Biochemist: The target is antibiotic biosynthesis monooxygenase from an Alphaproteobacteria bacterium.

Target sequence: MSCVHTAHLVLKPECIERFKARIRKHAEMCLHVEDGCLDFRTFQDREDPTRFMMFEVYADKDADTVHRNTPHFKQLRGEIDEWVTEREWWFWEEFSET

Starting nanobody, numbered sequentially along the chain: QVQLQESGGGLVQTGGSLRLSCKASGRITDRFLFAWSRQAPGKQREFVASIFRSDGSTYYSGSVKGRFTVSRDNAKETVYLQMNDLKPEDSAVYYCAAKSLGVLVRPGERPIYWGRGTQVTVSS

A model of the two together, with the target as the first chain:
């Protein structure tokens, strides 16, 4: 079953444009390199330009765990941690018919 | 629902070239990303190269960048891996994979399909 999670970030205002470029490269890398990354889309809040949401789909729970342990994930975190003031992850299940 | 068949593997000398093919059949859509991975004995499978079916954008692992080229022929539903300047460390079973992007699990659909692999052996 696919695993869906959303990452919710607030950036320092001066880091917005750097973050947008960096996260776009990260999303592309995840889609190409990770067997289990099926979608990675990034969104900016319509009213607060410092707020971002990443919508991520992984093939299963193992693929989600592998993603968080990849060198490119760790590199992203090392580069952006100083730009981010708030961070939250939500994990979702698609509810299906009974 | 999707089947993948690799071909083109074999024995080659160091510095030589090979071209691998991956024929895809079944329900192929523009949402697919095709990838090559490889696995040497006793090692974990590793990413080699990938290409979007839709726009042909590509990505390469650092170990093969500049030596390998991935391409696709959508009319034939075939993905290629041109391997140049081969080295003994490139020896592995090469697998073709197809990922169905942007979808949640649906009946009869898998997120990832794998081929059976083709052996590449580079002699020193």
């Amino acid at each position: 079953m696919s695993c869906v999670h959303t990452a919710h970030l607030v950036l320092k205002p001066e880091c917005i444009e750097r973050f947008k470029a960096r996260i776009r490269k990260h999303a592309e890398m995840c889609l190409h390199v990770e067997d289990g990354c099926l979608d990675f889309r990034t969104f900016q809040d319509r009213e607060d330009p410092t707020r971002f949401m990443m919508f991520e789909v992984y093939a299963d729970k193992d693929a989600d765990t592998v993603h968080r342990n990849t060198p490119h994930f760790k590199q992203l975190r090392g580069e952006i941690d100083e730009w981010v003031t708030e961070r939250e992850w939500w994990f979702w299940e698609e509810f299906s018919e009974t | 629902q999707v089947q993948l068949q690799e071909s083109g593997g074999g024995l080659v000398q160091t510095g030589g070239s090979l071209r691998l093919s991956c024929k895809a059949s079944g329900r192929i859509t523009d949402r697919f990303l095709f990838a090559w991975s490889r696995q040497a004995p006793g090692k974990q499978r590793e990413f080699v190269a990938s290409i979007f079916r839709s726009d042909g954008s590509t990505y390469y692992s650092g170990s093969v960048k500049g030596r390998f080229t991935v391409s696709r022929d959508n009319a034939k539903e075939t993905v290629y891996l041109q391997m140049n300047d081969l080295k003994p460390e490139d020896s592995a079973v090469y697998y073709c994979a197809a990922k169905s992007l942007g979808v949640l699990v649906r009946p009869g659909e898998r997120p990832i399909y794998w081929g059976r692999g083709t052996q590449v052996t580079v002699s020193s």

Structural biologist: Every structure and outcome here comes from computational prediction, with nothing measured in an assay.

Biochemist: What does the swap F52K do in the nanobody's CDR2?

Structural biologist: It ranks better and becomes the running best. Phenylalanine rests against the target's helical H32. Lysine keeps that contact and adds a salt bridge to target E28. Binder P111 loses target L38, but the new charge pairing plausibly outweighs that.

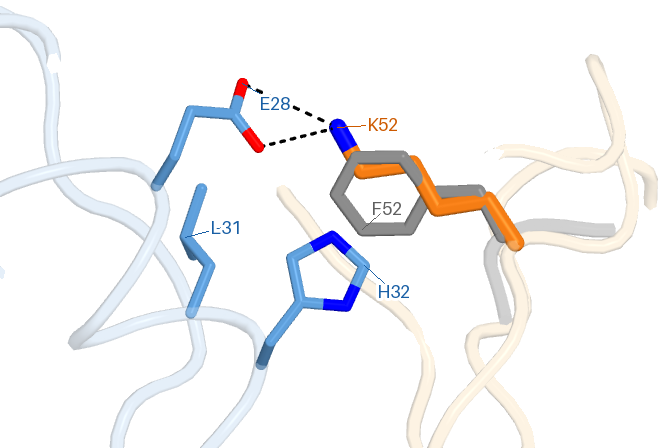
F52K near target E28, L31 and H32, with the old side chain gray, the new one orange and target residues blue. These views use one predicted model apiece and draw its polar contacts as dashes; a bond that most other predictions lack is treated as absent in the text.

Biochemist: What about V103I, P111Y and I112L in CDR3?

Structural biologist: This trial ranks better, and all three carry forward. Where valine only grazes the target, I103 settles against its strand residues V4 and V57. Y111 adds target L38 to proline's contact with A59, and L112 stays on target D35. Fuller hydrophobic coverage may explain the gain, though no swap is isolated. The K52 salt bridge disappears, so it seems dispensable here.

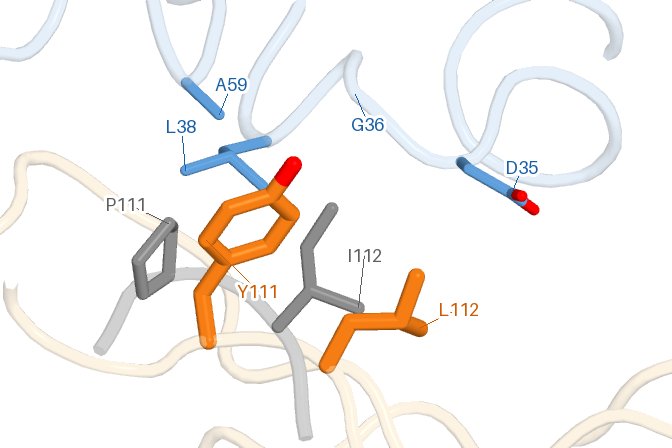
P111Y and I112L beside target D35, L38 and A59.

Biochemist: How do S57D in CDR2 and G102T in CDR3 fare?

Structural biologist: Worse than the running best. Either residue at 57 only brushes target H32. G102, however, makes a backbone hydrogen bond with target L38 that threonine loses. A branched side chain may hinder that close approach, although the added charge at 57 could also contribute.

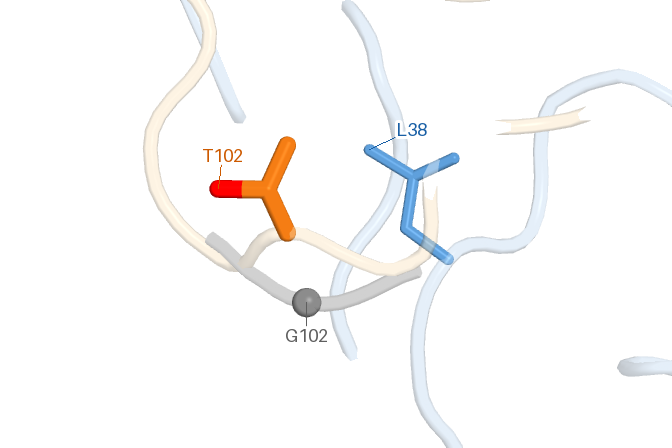
G102T beside target L38.

Biochemist: And I103A with Y111P?

Structural biologist: The pair ranks worse. Alanine gives up isoleucine's fit against target V4 and V57, while proline still reaches target L38 and A59. The K52 salt bridge returns without rescuing the design. Reduced hydrophobic bulk is a reasonable explanation.

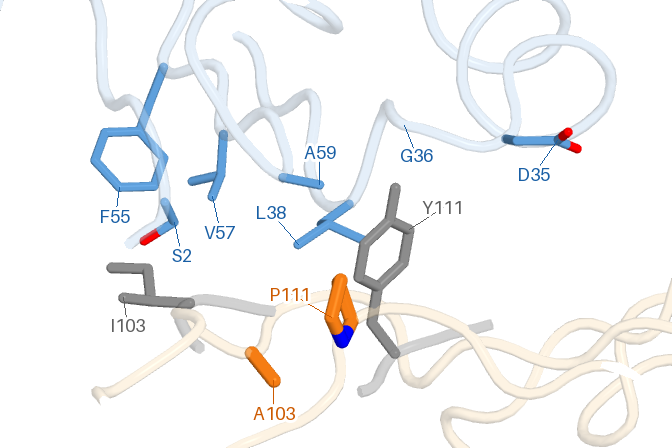
Y111P and I103A near target D35, L38, F55, V57 and A59.

Biochemist: What happens with Y59F in CDR2 and L112Q in CDR3?

Structural biologist: They rank far worse, and the nanobody cannot be placed reliably. In the running best, Y59 lies across target E28, M29, H32 and V33, and L112 meets target D35. Losing the hydroxyl or making 112 polar might be responsible; I can't tell which.

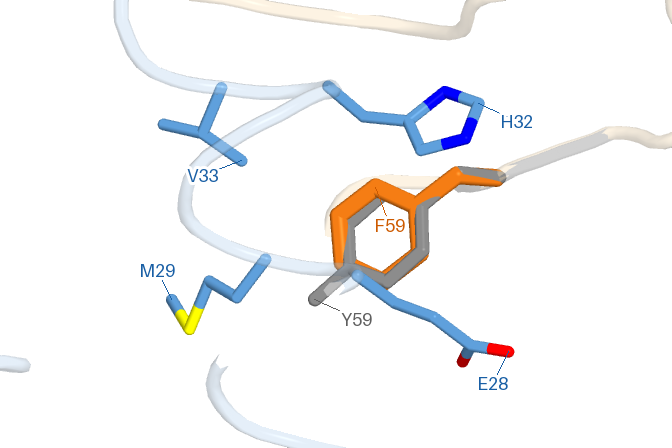
Y59F laid onto the earlier design's pose, beside target E28, M29, H32 and V33.

Biochemist: How about Y111N alone?

Structural biologist: Far worse. Tyrosine spans target L38 and A59, whereas asparagine reaches only L38. Framework W114 picks up target D35, evidently without compensating. A short polar side chain seems poorly suited to this nonpolar patch.

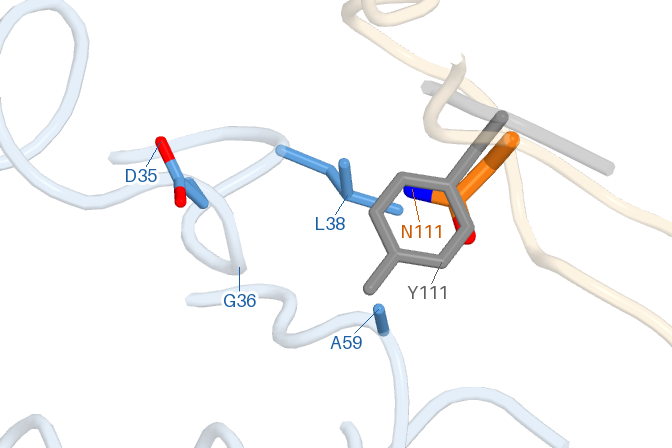
Y111N near target D35, L38 and A59.

Biochemist: Take L101G, I103L and L104M, all in CDR3.

Structural biologist: That combination ranks far worse, with no trustworthy arrangement of the complex. Beforehand, L101 touches target L31 and L38, I103 covers target V4 and V57, and L104 meets target S2 and L38. Glycine removes a hydrophobic side chain and may loosen the loop, but the other swaps could matter too.

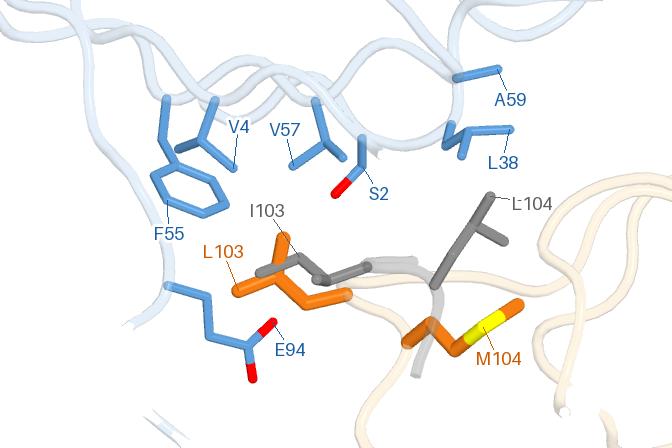
I103L and L104M near target S2, V4, L38, V57 and E94.

Biochemist: What comes of L33N in CDR1 with S50M in CDR2?

Structural biologist: The design ranks far worse, and its position on the target becomes uncertain. Both original residues engage target H32, leucine by packing and serine by a hydrogen bond. Asparagine is more polar, and methionine lacks the hydroxyl, so either might unsettle the fit around that histidine.

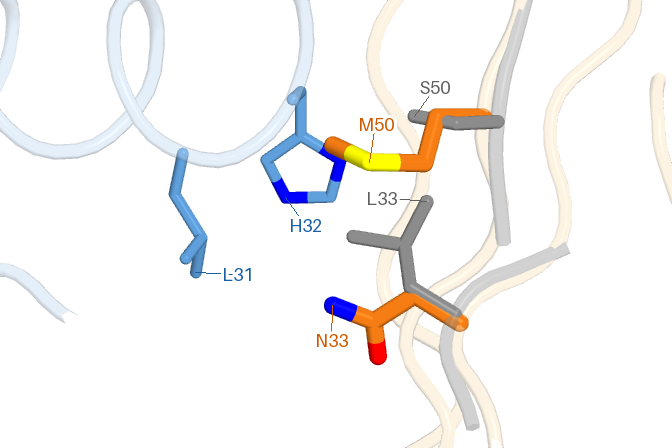
L33N and S50M laid onto the earlier design's pose, beside target L31 and H32.

Biochemist: And L33F, L104I and Y111F together?

Structural biologist: They rank worse, despite added contacts. F33 gains target L31, I104 gains target A59, and F111 keeps tyrosine's partners. Elsewhere, binder F47 loses target H32 and binder Y59 loses target E28. The larger ring at 33 may disturb its neighbours, but the contacts don't settle the cause.

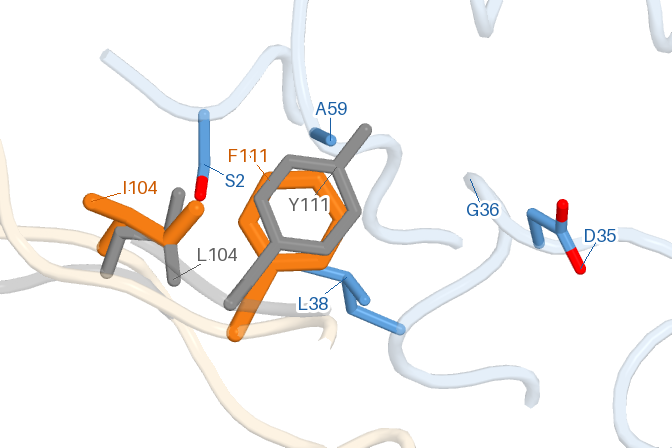
L104I and Y111F near target S2, D35, L38 and A59.

Biochemist: What does S100T do in CDR3?

Structural biologist: The ranking is about the same, so serine stays. Both residues merely skim target L38, leaving the extra methyl group little to contribute.

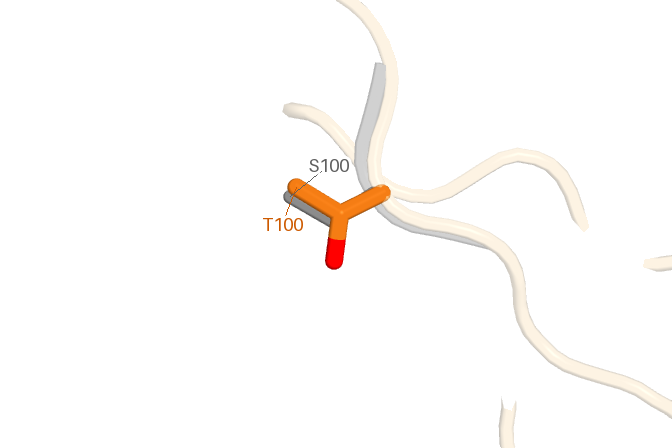
S100T, with no target residue close enough to draw.

Biochemist: How about S100L with L101I?

Structural biologist: This ranks better, and both swaps join the running best. L100 still only skims target L38, while I101 keeps target L31 but lets go of L38. Meanwhile, binder V105 gains target L38 and A59. The benefit may come indirectly from a reshaped loop, and neither swap can take sole credit.

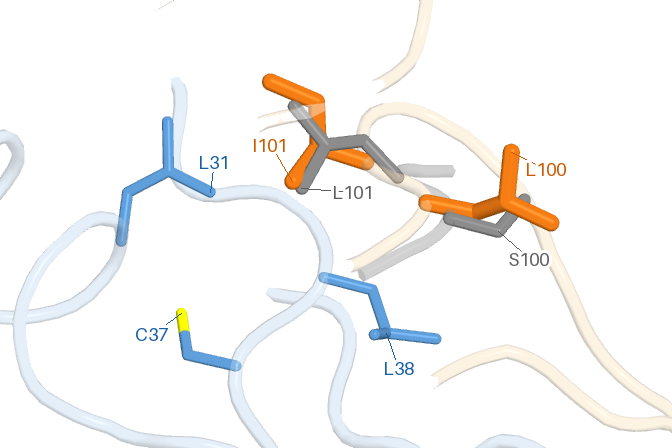
L101I and S100L near target L31, C37 and L38.

Biochemist: What does Y111A do to that design?

Structural biologist: It ranks worse. Alanine retains target L38 but loses A59, and binder V105 loses A59 too. As with asparagine, this suggests that a small side chain leaves the patch poorly covered.

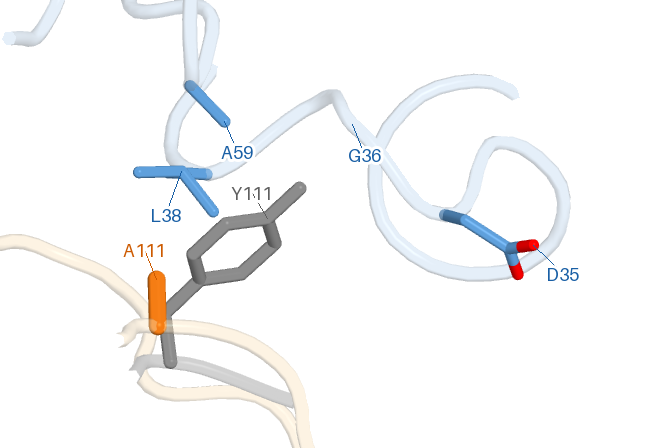
Y111A near target D35, L38 and A59.

Biochemist: And V105L, R106N and Y111G in CDR3?

Structural biologist: The result is far worse. L105 loses valine's backbone-to-backbone hydrogen bond with target S2 and its contact with target A59. N106 gives up a glancing touch on target M1, and G111 hardly reaches target L38. Binder L104 also leaves target S2 and E94, so the cost is probably spread along the loop.

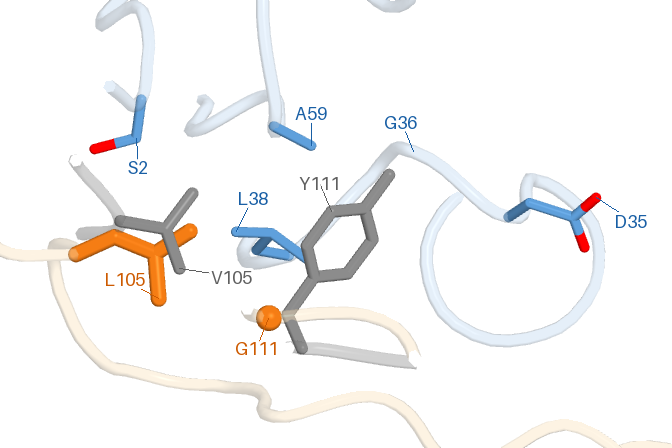
V105L and Y111G near target S2, D35, L38 and A59.

Biochemist: What about F34L in CDR1 with R110K in CDR3?

Structural biologist: They rank about level with the running best and aren't kept. Neither position contacts the target consistently, before or after.

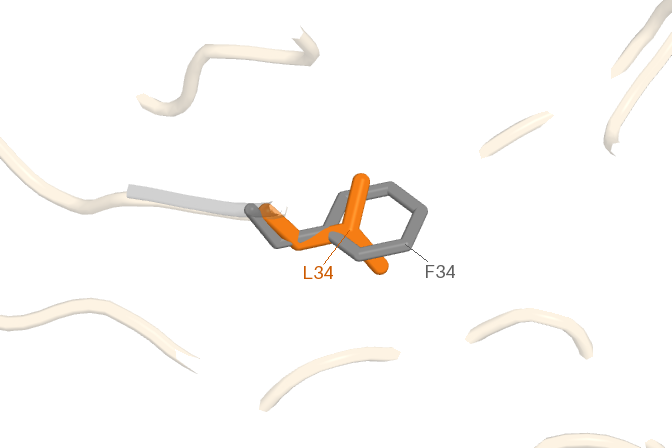
F34L, with no target residue near enough to show.

Biochemist: And F34L by itself?

Structural biologist: Essentially unchanged. Both side chains stay clear of the target, and the smaller hydrophobic residue appears to be tolerated.

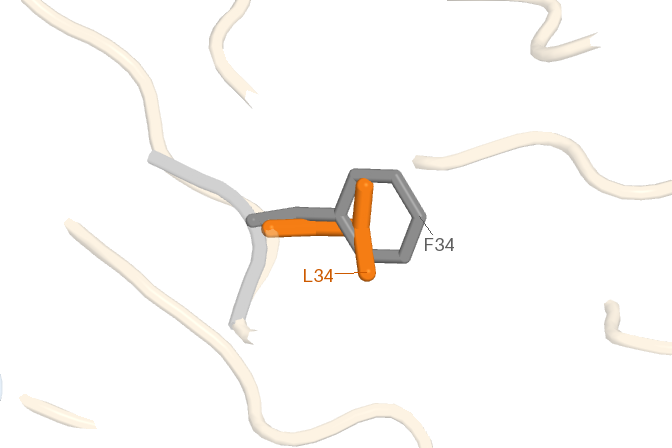
F34L alone, with no target residue within drawing range.

Biochemist: How do I28L and T29N fare in CDR1?

Structural biologist: The ranking holds steady. Neither position has a lasting target partner in either form. Framework R45 loses a salt bridge to target D35, apparently at little cost.

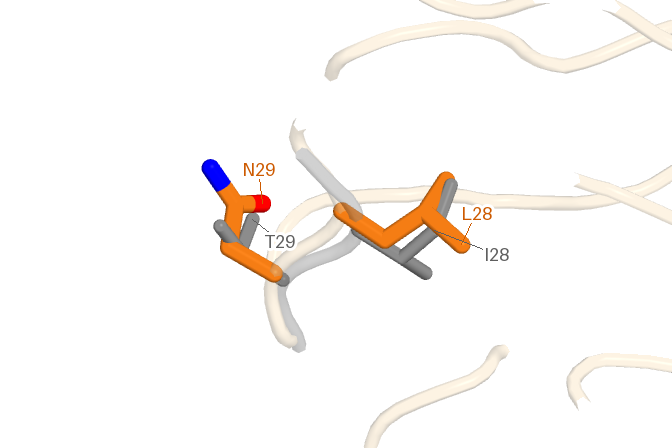
I28L and T29N, with no target residue close enough to draw.

Biochemist: What if I28L and T29N come with R110K?

Structural biologist: Again about the same, so the running best stands. All three positions remain off the interface, which probably explains it.

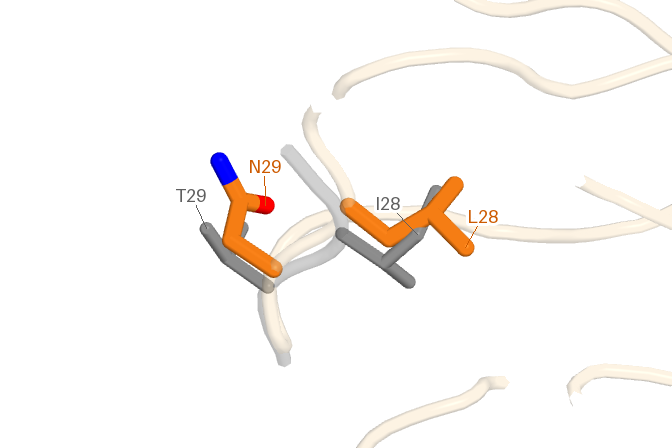
I28L and T29N, without any target residue near enough to show.

Biochemist: What happens with L33F and R106S?

Structural biologist: That pair ranks far worse. F33 touches target L31 and H32, as leucine now does, and S106 loses arginine's faint contact with target M1. Binder K52 comes off target H32, and binder I101 off target L31. Both trials containing F33 cost neighbouring contacts, suggesting crowding, though neither isolates it.

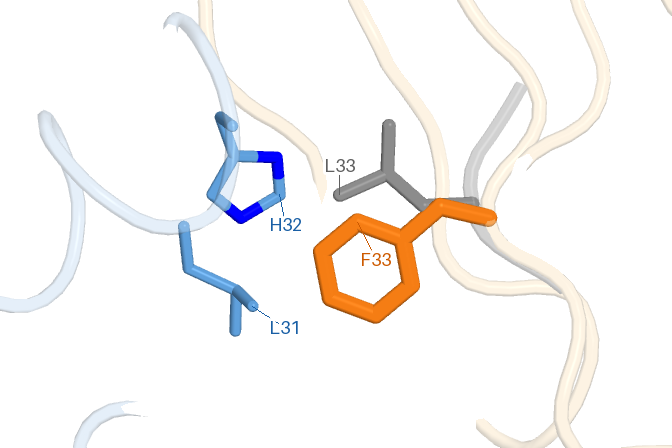
L33F beside target L31 and H32.

Biochemist: And R110K alone?

Structural biologist: It makes no real difference to the ranking. The positive charge is preserved, and neither side chain holds on to the target.

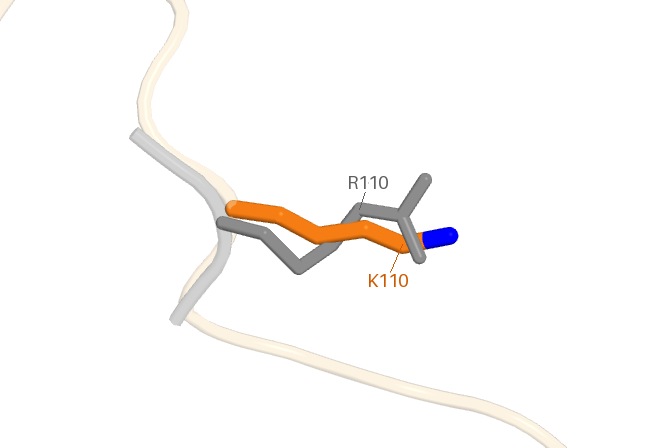
R110K, with no target residue within drawing range.

Biochemist: Which design ranks best overall?

Structural biologist: The one carrying F52K, S100L, L101I, V103I, P111Y and I112L. It ranks far better than the start, with a confidently predicted interface.

Its sequence is: QVQLQESGGGLVQTGGSLRLSCKASGRITDRFLFAWSRQAPGKQREFVASIKRSDGSTYYSGSVKGRFTVSRDNAKETVYLQMNDLKPEDSAVYYCAAKLIGILVRPGERYLYWGRGTQVTVSS

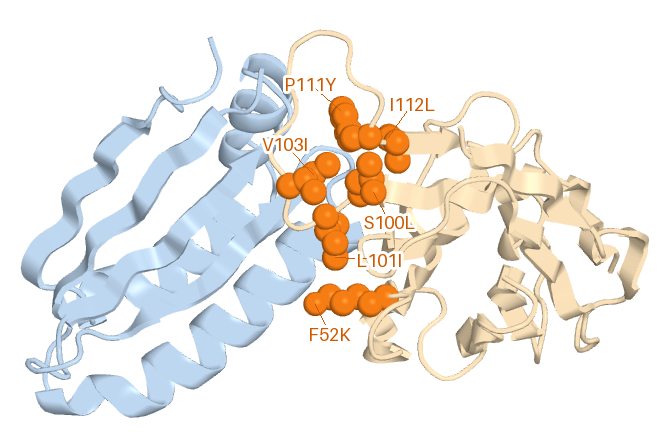
The final complex, with the target pale blue, the binder pale orange and side chains that differ from the start as orange spheres.

Biochemist: So what does this target want from a binder?

Structural biologist: The predictions favor covering two regions. On the target's helix, H32 is surrounded by the binder's aliphatic L33, aromatic F47 and Y59, hydrogen-bonding S50 and long, basic K52. Binder K99, never varied, hydrogen-bonds to the backbone of target L31, E34 and C37.

Across the target's strands and nearby loops, the predictions favor a largely hydrophobic CDR3. Binder G102 and V105 make backbone hydrogen bonds to target L38 and S2, respectively. Aliphatic residues suit binder positions 101, 103, 104 and 112, and a large tyrosine at 111 covers target L38 and A59.

The clearest thing to avoid is a small side chain at 111, especially a polar one. Combined swaps also caution against a bulky ring at 33, replacing G102, trimming 101 or 103, and disturbing S50, Y59, V105 or R106. The conservative swaps tried at 28, 29, 34 and 110, away from the target, offer no predicted gain.